Interviewer: What is the target, and what is the starting binder?
Target, a Roadblock/LAMTOR2 domain-containing protein from Pseudomonadota, possibly one domain of it: MAGRVRSILRNLQASSAHIEACAVVTLDGLLIASVMSDEVNADRFAAMCASLLTLASRAAQEIARGDLRQIILDGSEGQMLLTHAGGCGVLAVAGRPTAQLGKLILDARSTARELAELEG
Starting binder, a minibinder of 78 residues: SKKEEKAEKLKDFLKGEESLSEKDKERIVKRFEEILKEDENAVFEAPPPTLDGKSPLLLIFAWKDKDGNPYLYVFVIQ

Backbone model:
Amino acid sequence: MAGRVRSILRNLQASSAHIEACAVVTLDGLLIASVMSDEVNADRFAAMCASLLTLASRAAQEIARGDLRQIILDGSEGQMLLTHAGGCGVLAVAGRPTAQLGKLILDARSTARELAELEG
Amino acid sequence: SKKEEKAEKLKDFLKGEESLSEKDKERIVKRFEEILKEDENAVFEAPPPTLDGKSPLLLIFAWKDKDGNPYLYVFVIQ
């Protein structure tokens, strides 16, 4: 499972120089698999994922009232996307500030669908 | 139009946010206008900080794609 997940993540990161890190995390924010540029601090990345999942849970209770498919965080240091990946958990993607956000959103959605299909 | 009314409400909300630069306000409005092109029923919300004081101020855009899947876009404003 993790080997196939990592291969999918590697393909995602290879598709764009603007992706710093991508990972599959549990709903509690535990990294299951990741592909990161050498400059990325893994502990900080995991902490950001956990913080975003906390935000997602709060927002779902207050606003969406359903299972969120994707959360896009737009900050001064870049973008962070969390996308529901079925039984694999959540696909986390960290984009540099130079990333084309629309493409990043679509690529994350496509990759999350691919990950969700691995449970078969 | 419905889209223009929603965008104007967001602009009015942002006038009250003195911590944001005008460039940030323009970026935020442009993003919401792009979301409205995908879903005219998109909404924005600024939930209050939690009582523990650890949550940052947020601006959240919520919308659905054509298949009904819900999405959030989150700006951290402080």

Designer: The target's site has three parts: a strand, residues 70 to 74; a loop before it, 65 to 69, with two arginines and an aspartate; and helix faces offering alanines, Ile63 and Leu101. The binder lays its third strand, residues 69 to 76, along the target's strand, with backbone hydrogen bonds between them. Its Arg27 also forms a salt bridge with the target's Asp74.

Interviewer: How solid is the evidence?

Designer: Everything here, structures and binding outcomes alike, is computed; none of it has been measured.

Interviewer: The first step makes two changes: valine in place of Pro70 and serine in place of Tyr71. What do the old residues do?

Designer: Pro70 rests on the target's Leu68 and shares a backbone hydrogen bond with Arg69. Tyr71 lies against the target's Arg69, Gln70 and Arg109, with a hydrogen bond to Arg109. With both changes, predicted binding is much stronger, and both are carried forward. Val70 now reaches the target's Ala60, Ala64, Gly66 and Asp67, with backbone hydrogen bonds to Asp67, Arg69 and Gln70, while Ser71 hydrogen-bonds to Gln70. Proline has no backbone N–H to offer, so losing it probably helps the strands pair, though the two changes can't be separated.

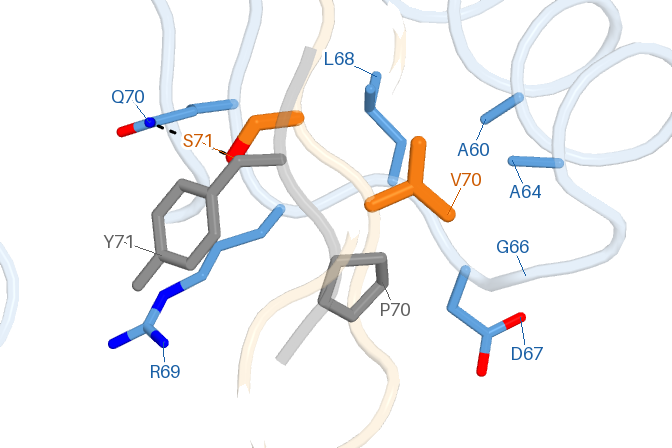
Valine in place of Pro70 and serine in place of Tyr71 (new side chains orange, old ones gray), near the target's Ala60, Ala64, Asp67, Arg69 and Gln70 in blue. These views use one predicted model apiece and draw its polar contacts as dashes; the text counts only contacts that most of the models share.

Interviewer: Next, lysine in place of Ala62 and aspartate in place of Val74.

Designer: Ala62 touches the target's Ile63. Val74 sits against the target's Ile71 and Leu73, and its backbone bonds to Ile72 and Asp74. The predicted effect is strongly negative, so the working design stays as it is. The model can't place either new residue with confidence, so there are no new contacts to read. A likely reason is that both changes put charge beside greasy side chains.

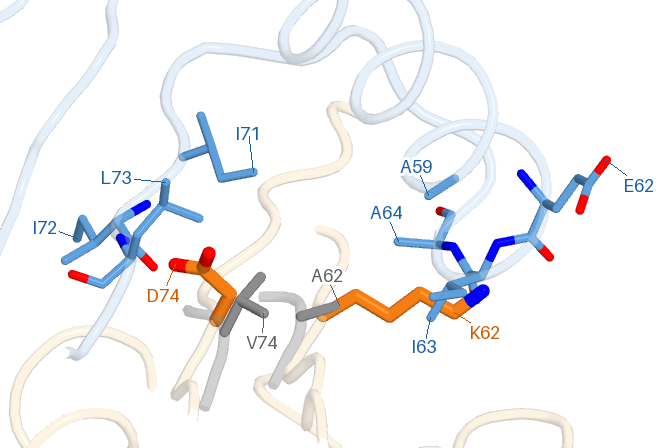
Aspartate in place of Val74 and lysine in place of Ala62, laid onto the earlier design's pose, near the target's Ile63, Ile71 and Leu73.

Interviewer: Now tyrosine in place of Val70, on its own.

Designer: Val70 is the residue nestled among the target's Ala60, Ala64, Gly66 and Asp67. Computed binding hardly moves, and valine stays in the working design. Tyr70 keeps those neighbors, adds Leu68, and its side chain hydrogen-bonds to the backbone of the target's Ala56. One backbone bond, to Gln70, goes missing. Perhaps the gains and losses cancel.

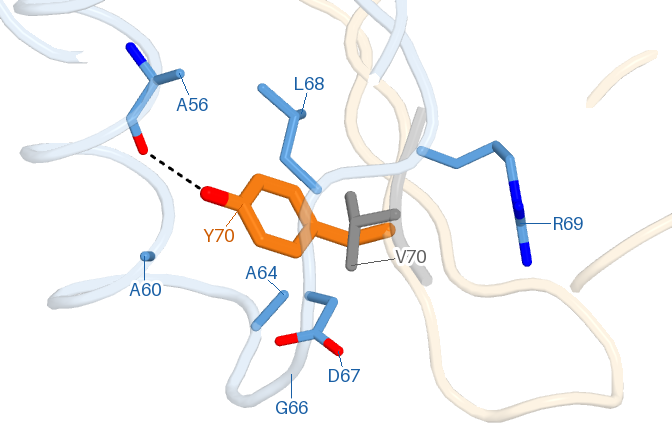
Tyrosine in place of Val70, near the target's Ala56, Ala60, Ala64, Asp67 and Leu68.

Interviewer: The following step puts phenylalanine in place of Val70 and valine in place of Leu72.

Designer: Val70 has the contacts just described. Leu72 covers the target's Ala56 and Leu68, with backbone bonds to Gln70 and Ile72. This pair is expected to hurt, and neither change is kept. Phe70 touches only the target's Ala60 and Leu68, and Val72 keeps its backbone bonds but loses its side-chain contacts. Valine is shorter than leucine, which may be why it falls short of Ala56 and Leu68, but the step doesn't show which change costs more.

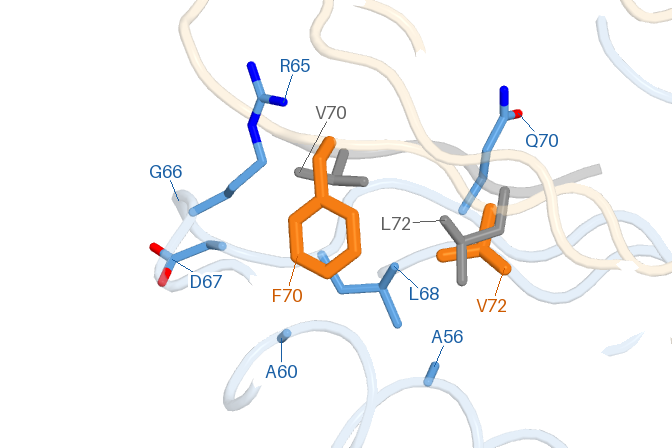
Phenylalanine in place of Val70 and valine in place of Leu72, near the target's Ala56, Ala60, Leu68 and Gln70.

Interviewer: What about asparagine in place of Arg31 with tyrosine in place of Glu45?

Designer: Arg31 lies on the second helix, over the target's Leu101. Glu45, on the first strand, rests against the target's Ile63. Predicted binding is far weaker with the pair, and the working design is unchanged. Tyr45 still touches Ile63, but Asn31 has no consistent contact with the target. The shorter asparagine probably can't cover Leu101 as arginine does, though the tyrosine may share the blame.

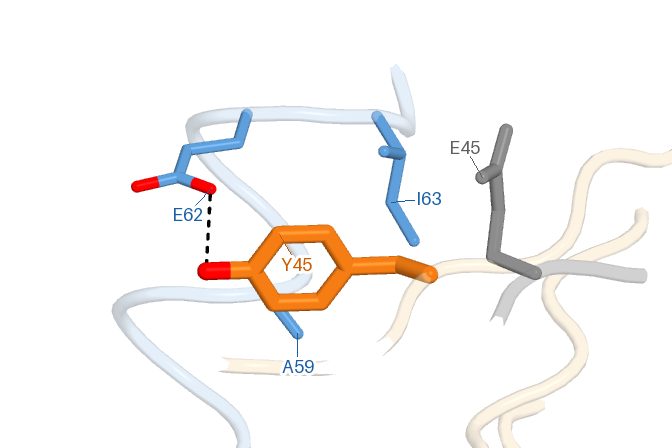
Tyrosine in place of Glu45, near the target's Ala59, Glu62 and Ile63.

Interviewer: Then lysine in place of Arg31 alone, which keeps the positive charge.

Designer: Again the contact at stake is the one with the target's Leu101. Computed binding goes down, so arginine remains. Lys31 makes no lasting contact with the target. Positive charge alone doesn't seem to be enough here; arginine's larger, flatter end group may suit Leu101 better.

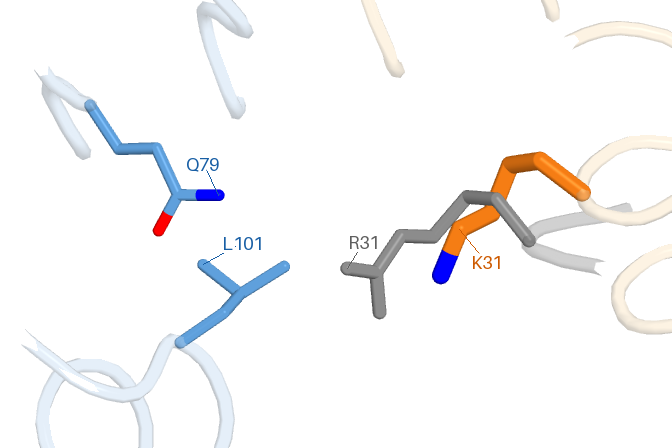
Lysine in place of Arg31, near the target's Gln79 and Leu101.

Interviewer: Next comes aspartate in place of Leu72.

Designer: Leu72 is the greasy side chain over the target's Ala56 and Leu68. The change is expected to hurt badly, and leucine stays. The model gives no reliable placement for Asp72, so its contacts can't be described. The simplest inference is that a charged group is a poor substitute for an oily one beside alanine and leucine.

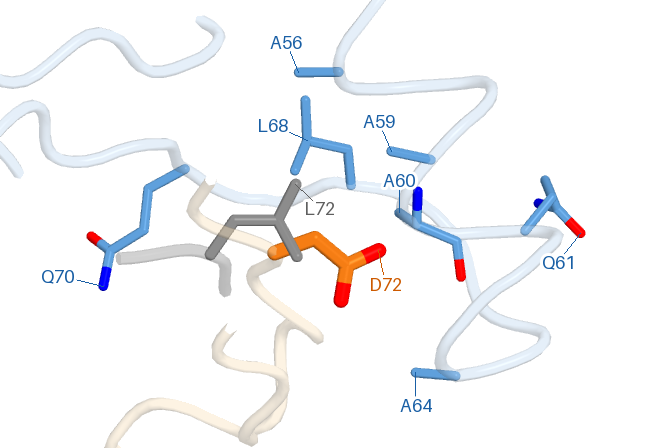
Aspartate in place of Leu72, laid onto the earlier design's pose, near the target's Ala56, Ala59, Ala60 and Leu68.

Interviewer: And glycine in place of Tyr73?

Designer: Tyr73 touches the target's Ile72, Asp74 and Leu101, and hydrogen-bonds to Asp74. Without it, predicted binding is much weaker, and the change is dropped. The pose around Gly73 is too uncertain to read. Glycine has no side chain, so it can supply neither the ring nor the hydrogen bond, which probably explains much of the loss.

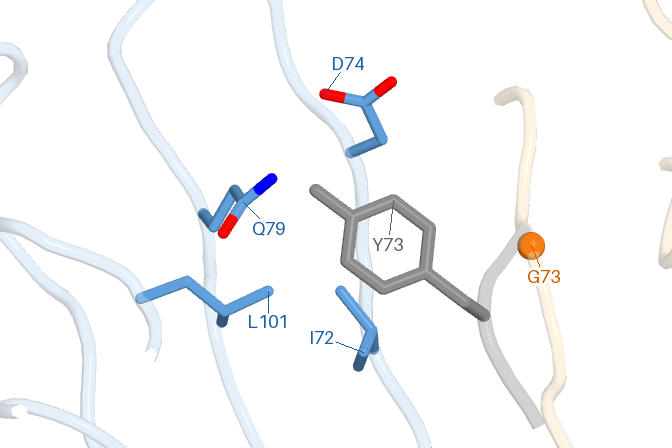
Glycine in place of Tyr73, near the target's Ile72, Asp74, Gln79 and Leu101.

Interviewer: This step pairs arginine in place of Glu45 with lysine in place of Phe75.

Designer: Glu45 sits against the target's Ile63, and Phe75 against the target's Asp74. The predicted effect is heavily negative, and the working design stands. Yet Arg45 still meets Ile63, and Lys75 even gains a salt bridge with Asp74. Elsewhere, the binder's Arg31 and Tyr73 both lose the target's Leu101. Why they do isn't clear from the contacts, but the new salt bridge evidently doesn't make up for the damage.

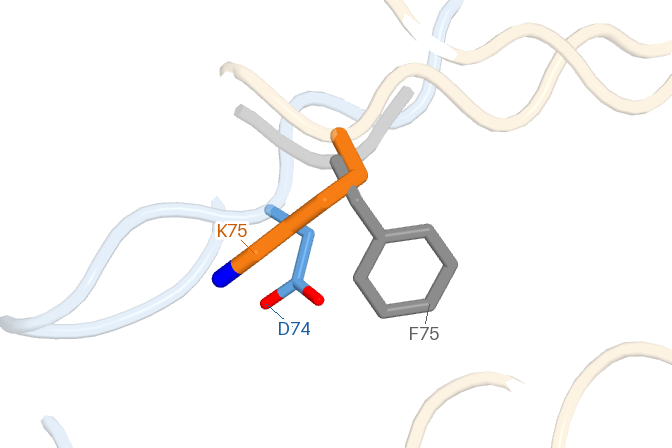
Lysine in place of Phe75, near the target's Asp74.

Interviewer: Now glutamine in place of Lys64, together with proline in place of Val70.

Designer: Lys64 touches the target's Ala64; Val70 has its cluster of contacts and three backbone-bonded partners. With both replaced, computed binding drops sharply, and neither change is kept. Gln64 has no steady contact, while Pro70 touches only the target's Arg65 and keeps a backbone bond to Arg69 alone. Proline's missing N–H is again a plausible cause, with glutamine's share unknown.

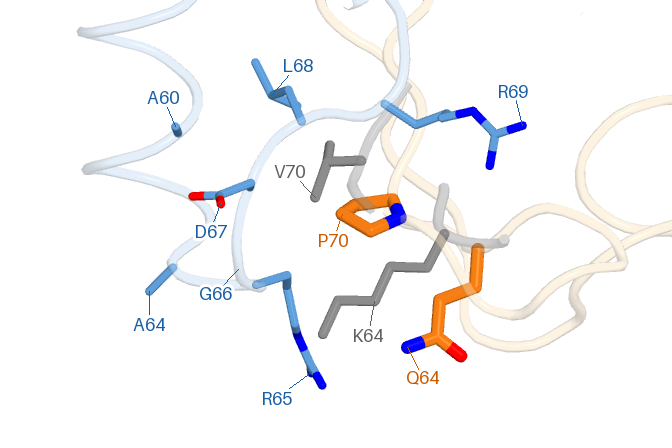
Proline in place of Val70 and glutamine in place of Lys64, near the target's Ala60, Ala64, Arg65, Asp67 and Arg69.

Interviewer: What happens with tyrosine at two positions, in place of Arg27 and of Glu45?

Designer: Arg27 holds the salt bridge with the target's Asp74, and Glu45 the contact with Ile63. Predicted binding is weaker, so both originals stay. Tyr27 does hydrogen-bond to Asp74, and Tyr45 still touches Ile63. Swapping a charge pair for a neutral hydrogen bond may cost something, but the pair leaves that open.

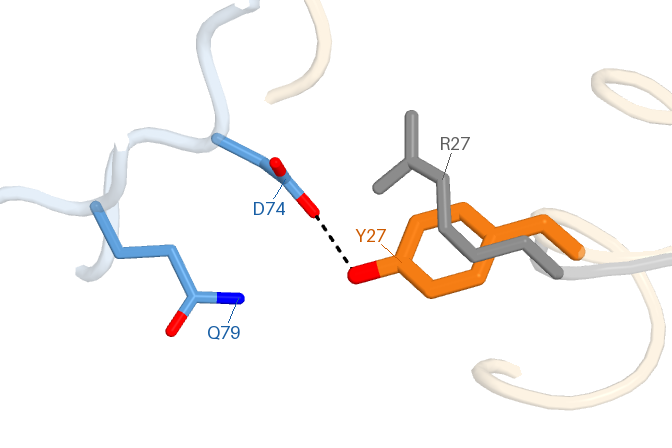
Tyrosine in place of Arg27, near the target's Asp74 and Gln79.

Interviewer: Then asparagine in place of Ser71.

Designer: Ser71 is small and hydrogen-bonds to the target's Gln70. The change is expected to hurt, and serine is kept. Asn71 only grazes the target's Arg69 and Gln70, without the hydrogen bond. Asparagine is polar too, so the trouble may be its extra size.

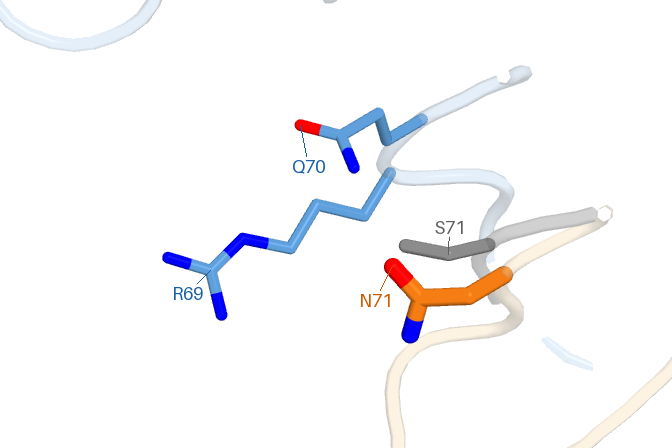
Asparagine in place of Ser71, near the target's Arg69 and Gln70.

Interviewer: Next, phenylalanine in place of Pro47 and lysine in place of Asn69.

Designer: Pro47 has no steady contact with the target, and Asn69 touches Arg69. Predicted binding is stronger with the pair, and both enter the working design. Phe47 now meets the target's Glu62, and Lys69 forms a salt bridge with Asp67 while still touching Arg69. That opposite-charge pairing may help, but nothing here separates it from the phenylalanine.

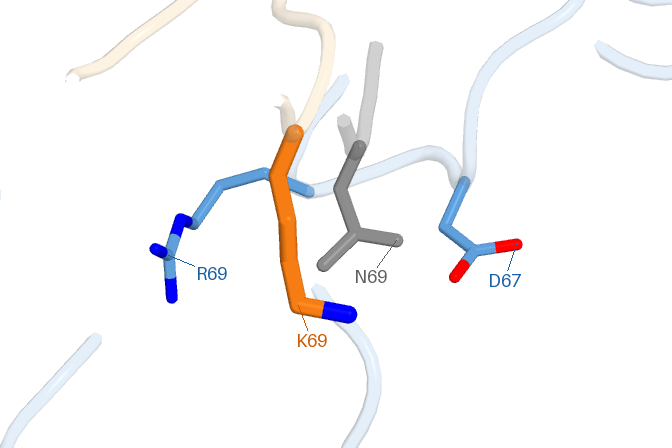
Lysine in place of Asn69, near the target's Asp67 and Arg69.

Interviewer: How about valine in place of Leu58 and proline in place of Asp65?

Designer: Leu58 touches the target's Leu55, and Asp65 makes a salt bridge with Arg69. Computed binding goes down, and the working design is left alone. Val58 keeps its contact with Leu55, but Pro65 has no consistent one. Losing the negative charge opposite Arg69 is the likelier cause, though not a proven one.

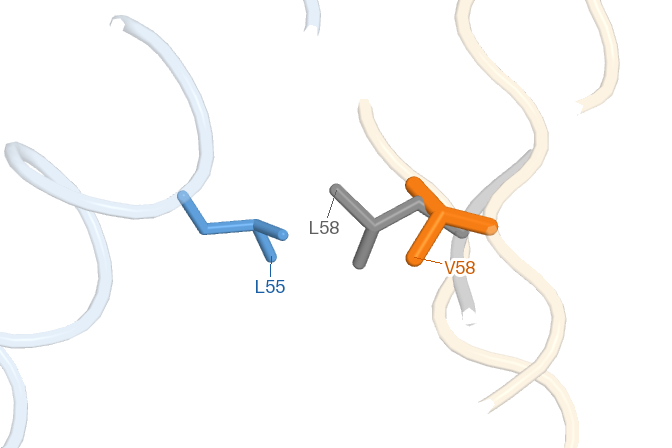
Valine in place of Leu58, near the target's Leu55.

Interviewer: This step is tyrosine in place of Phe47.

Designer: Phe47 rests against the target's Glu62. The predicted effect is positive, and tyrosine is carried forward. Oddly, Tyr47 itself has no steady contact with the target, and Lys69 loses its salt bridge with Asp67. The binder's Lys64 does gain a hydrogen bond to the backbone of the target's Ala64. The contacts don't really explain the improvement.

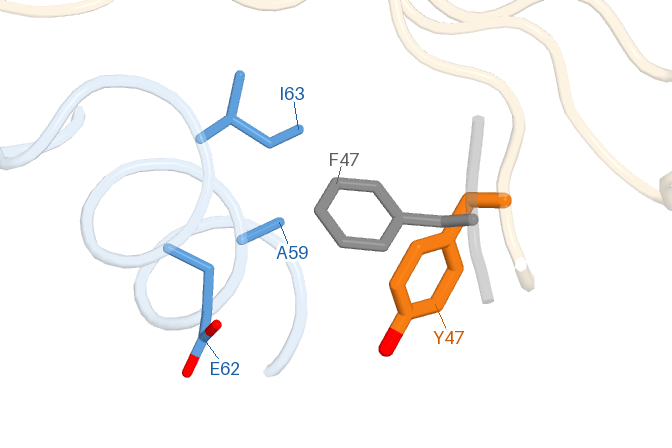
Tyrosine in place of Phe47, near the target's Ala59, Glu62 and Ile63.

Interviewer: And proline in place of Val70 with asparagine in place of Tyr73?

Designer: Val70 still fills its alanine-lined spot, and Tyr73 now touches the target's Gln79 as well as Ile72, Asp74 and Leu101. Predicted binding falls a long way, and both changes are rejected. Pro70 keeps one backbone bond, to Arg69, and Asn73 touches only Ile72. Asparagine lacks the aromatic ring, a probable part of the loss alongside the proline.

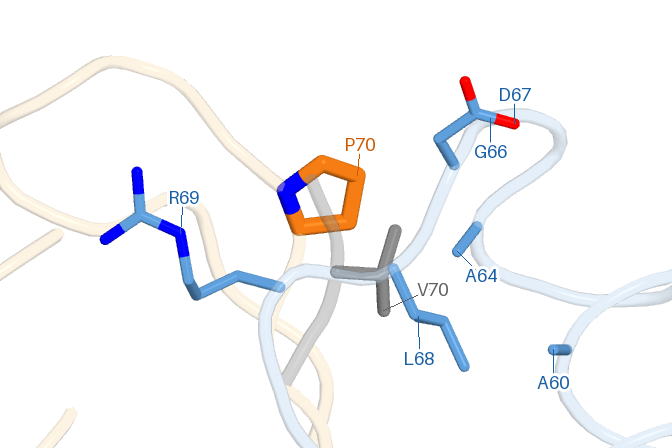
Proline in place of Val70, near the target's Ala60, Ala64, Asp67, Leu68 and Arg69.

Interviewer: So which design is best overall?

Designer: The one with Tyr47, Lys69, Val70 and Ser71. Its predicted binding is far stronger than the starting design's, and its modelled interface is confident.
Final binder: SKKEEKAEKLKDFLKGEESLSEKDKERIVKRFEEILKEDENAVFEAYPPTLDGKSPLLLIFAWKDKDGKVSLYVFVIQ

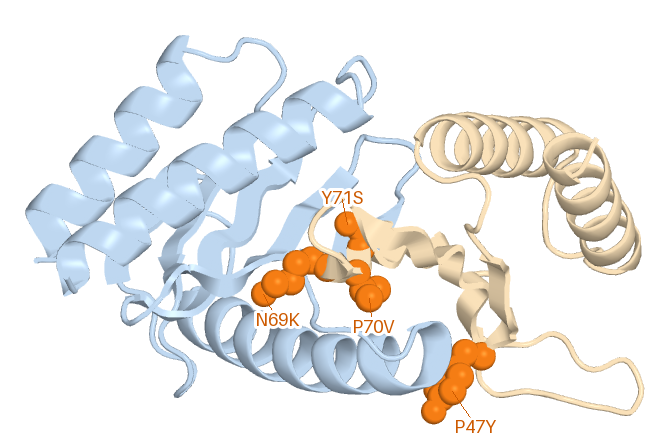
The whole final complex, target pale blue and binder pale orange, with the side chains that differ from the start as orange spheres.

Interviewer: What does this target want from a binder?

Designer: The predictions favor a third strand that pairs cleanly with the target's strand. Position 70 wants a residue that can hydrogen-bond through its backbone and fit against Ala60 and Ala64: valine works, tyrosine does about as well, and proline is in the weaker design each time. Position 71 favors small, polar serine over asparagine. Position 72 wants leucine; aspartate is very costly, and valine appears in a losing pair. Position 73 wants tyrosine, for its ring and its bond to Asp74. At 74, valine suits the greasy surroundings, and aspartate is best avoided, though it was only tried alongside another change.

Around that strand, Arg31 covers Leu101 better than lysine does. Keeping Arg27 opposite Asp74 and Asp65 opposite Arg69 looks sensible, but those changes were only tried in pairs. So was Lys69, whose salt bridge with Asp67 comes and goes. Tyr47 is favored over phenylalanine for reasons the contacts don't show. The broad lesson is to match grease with grease and charge with opposite charge, and not to expect one new salt bridge to make up for lost contacts elsewhere.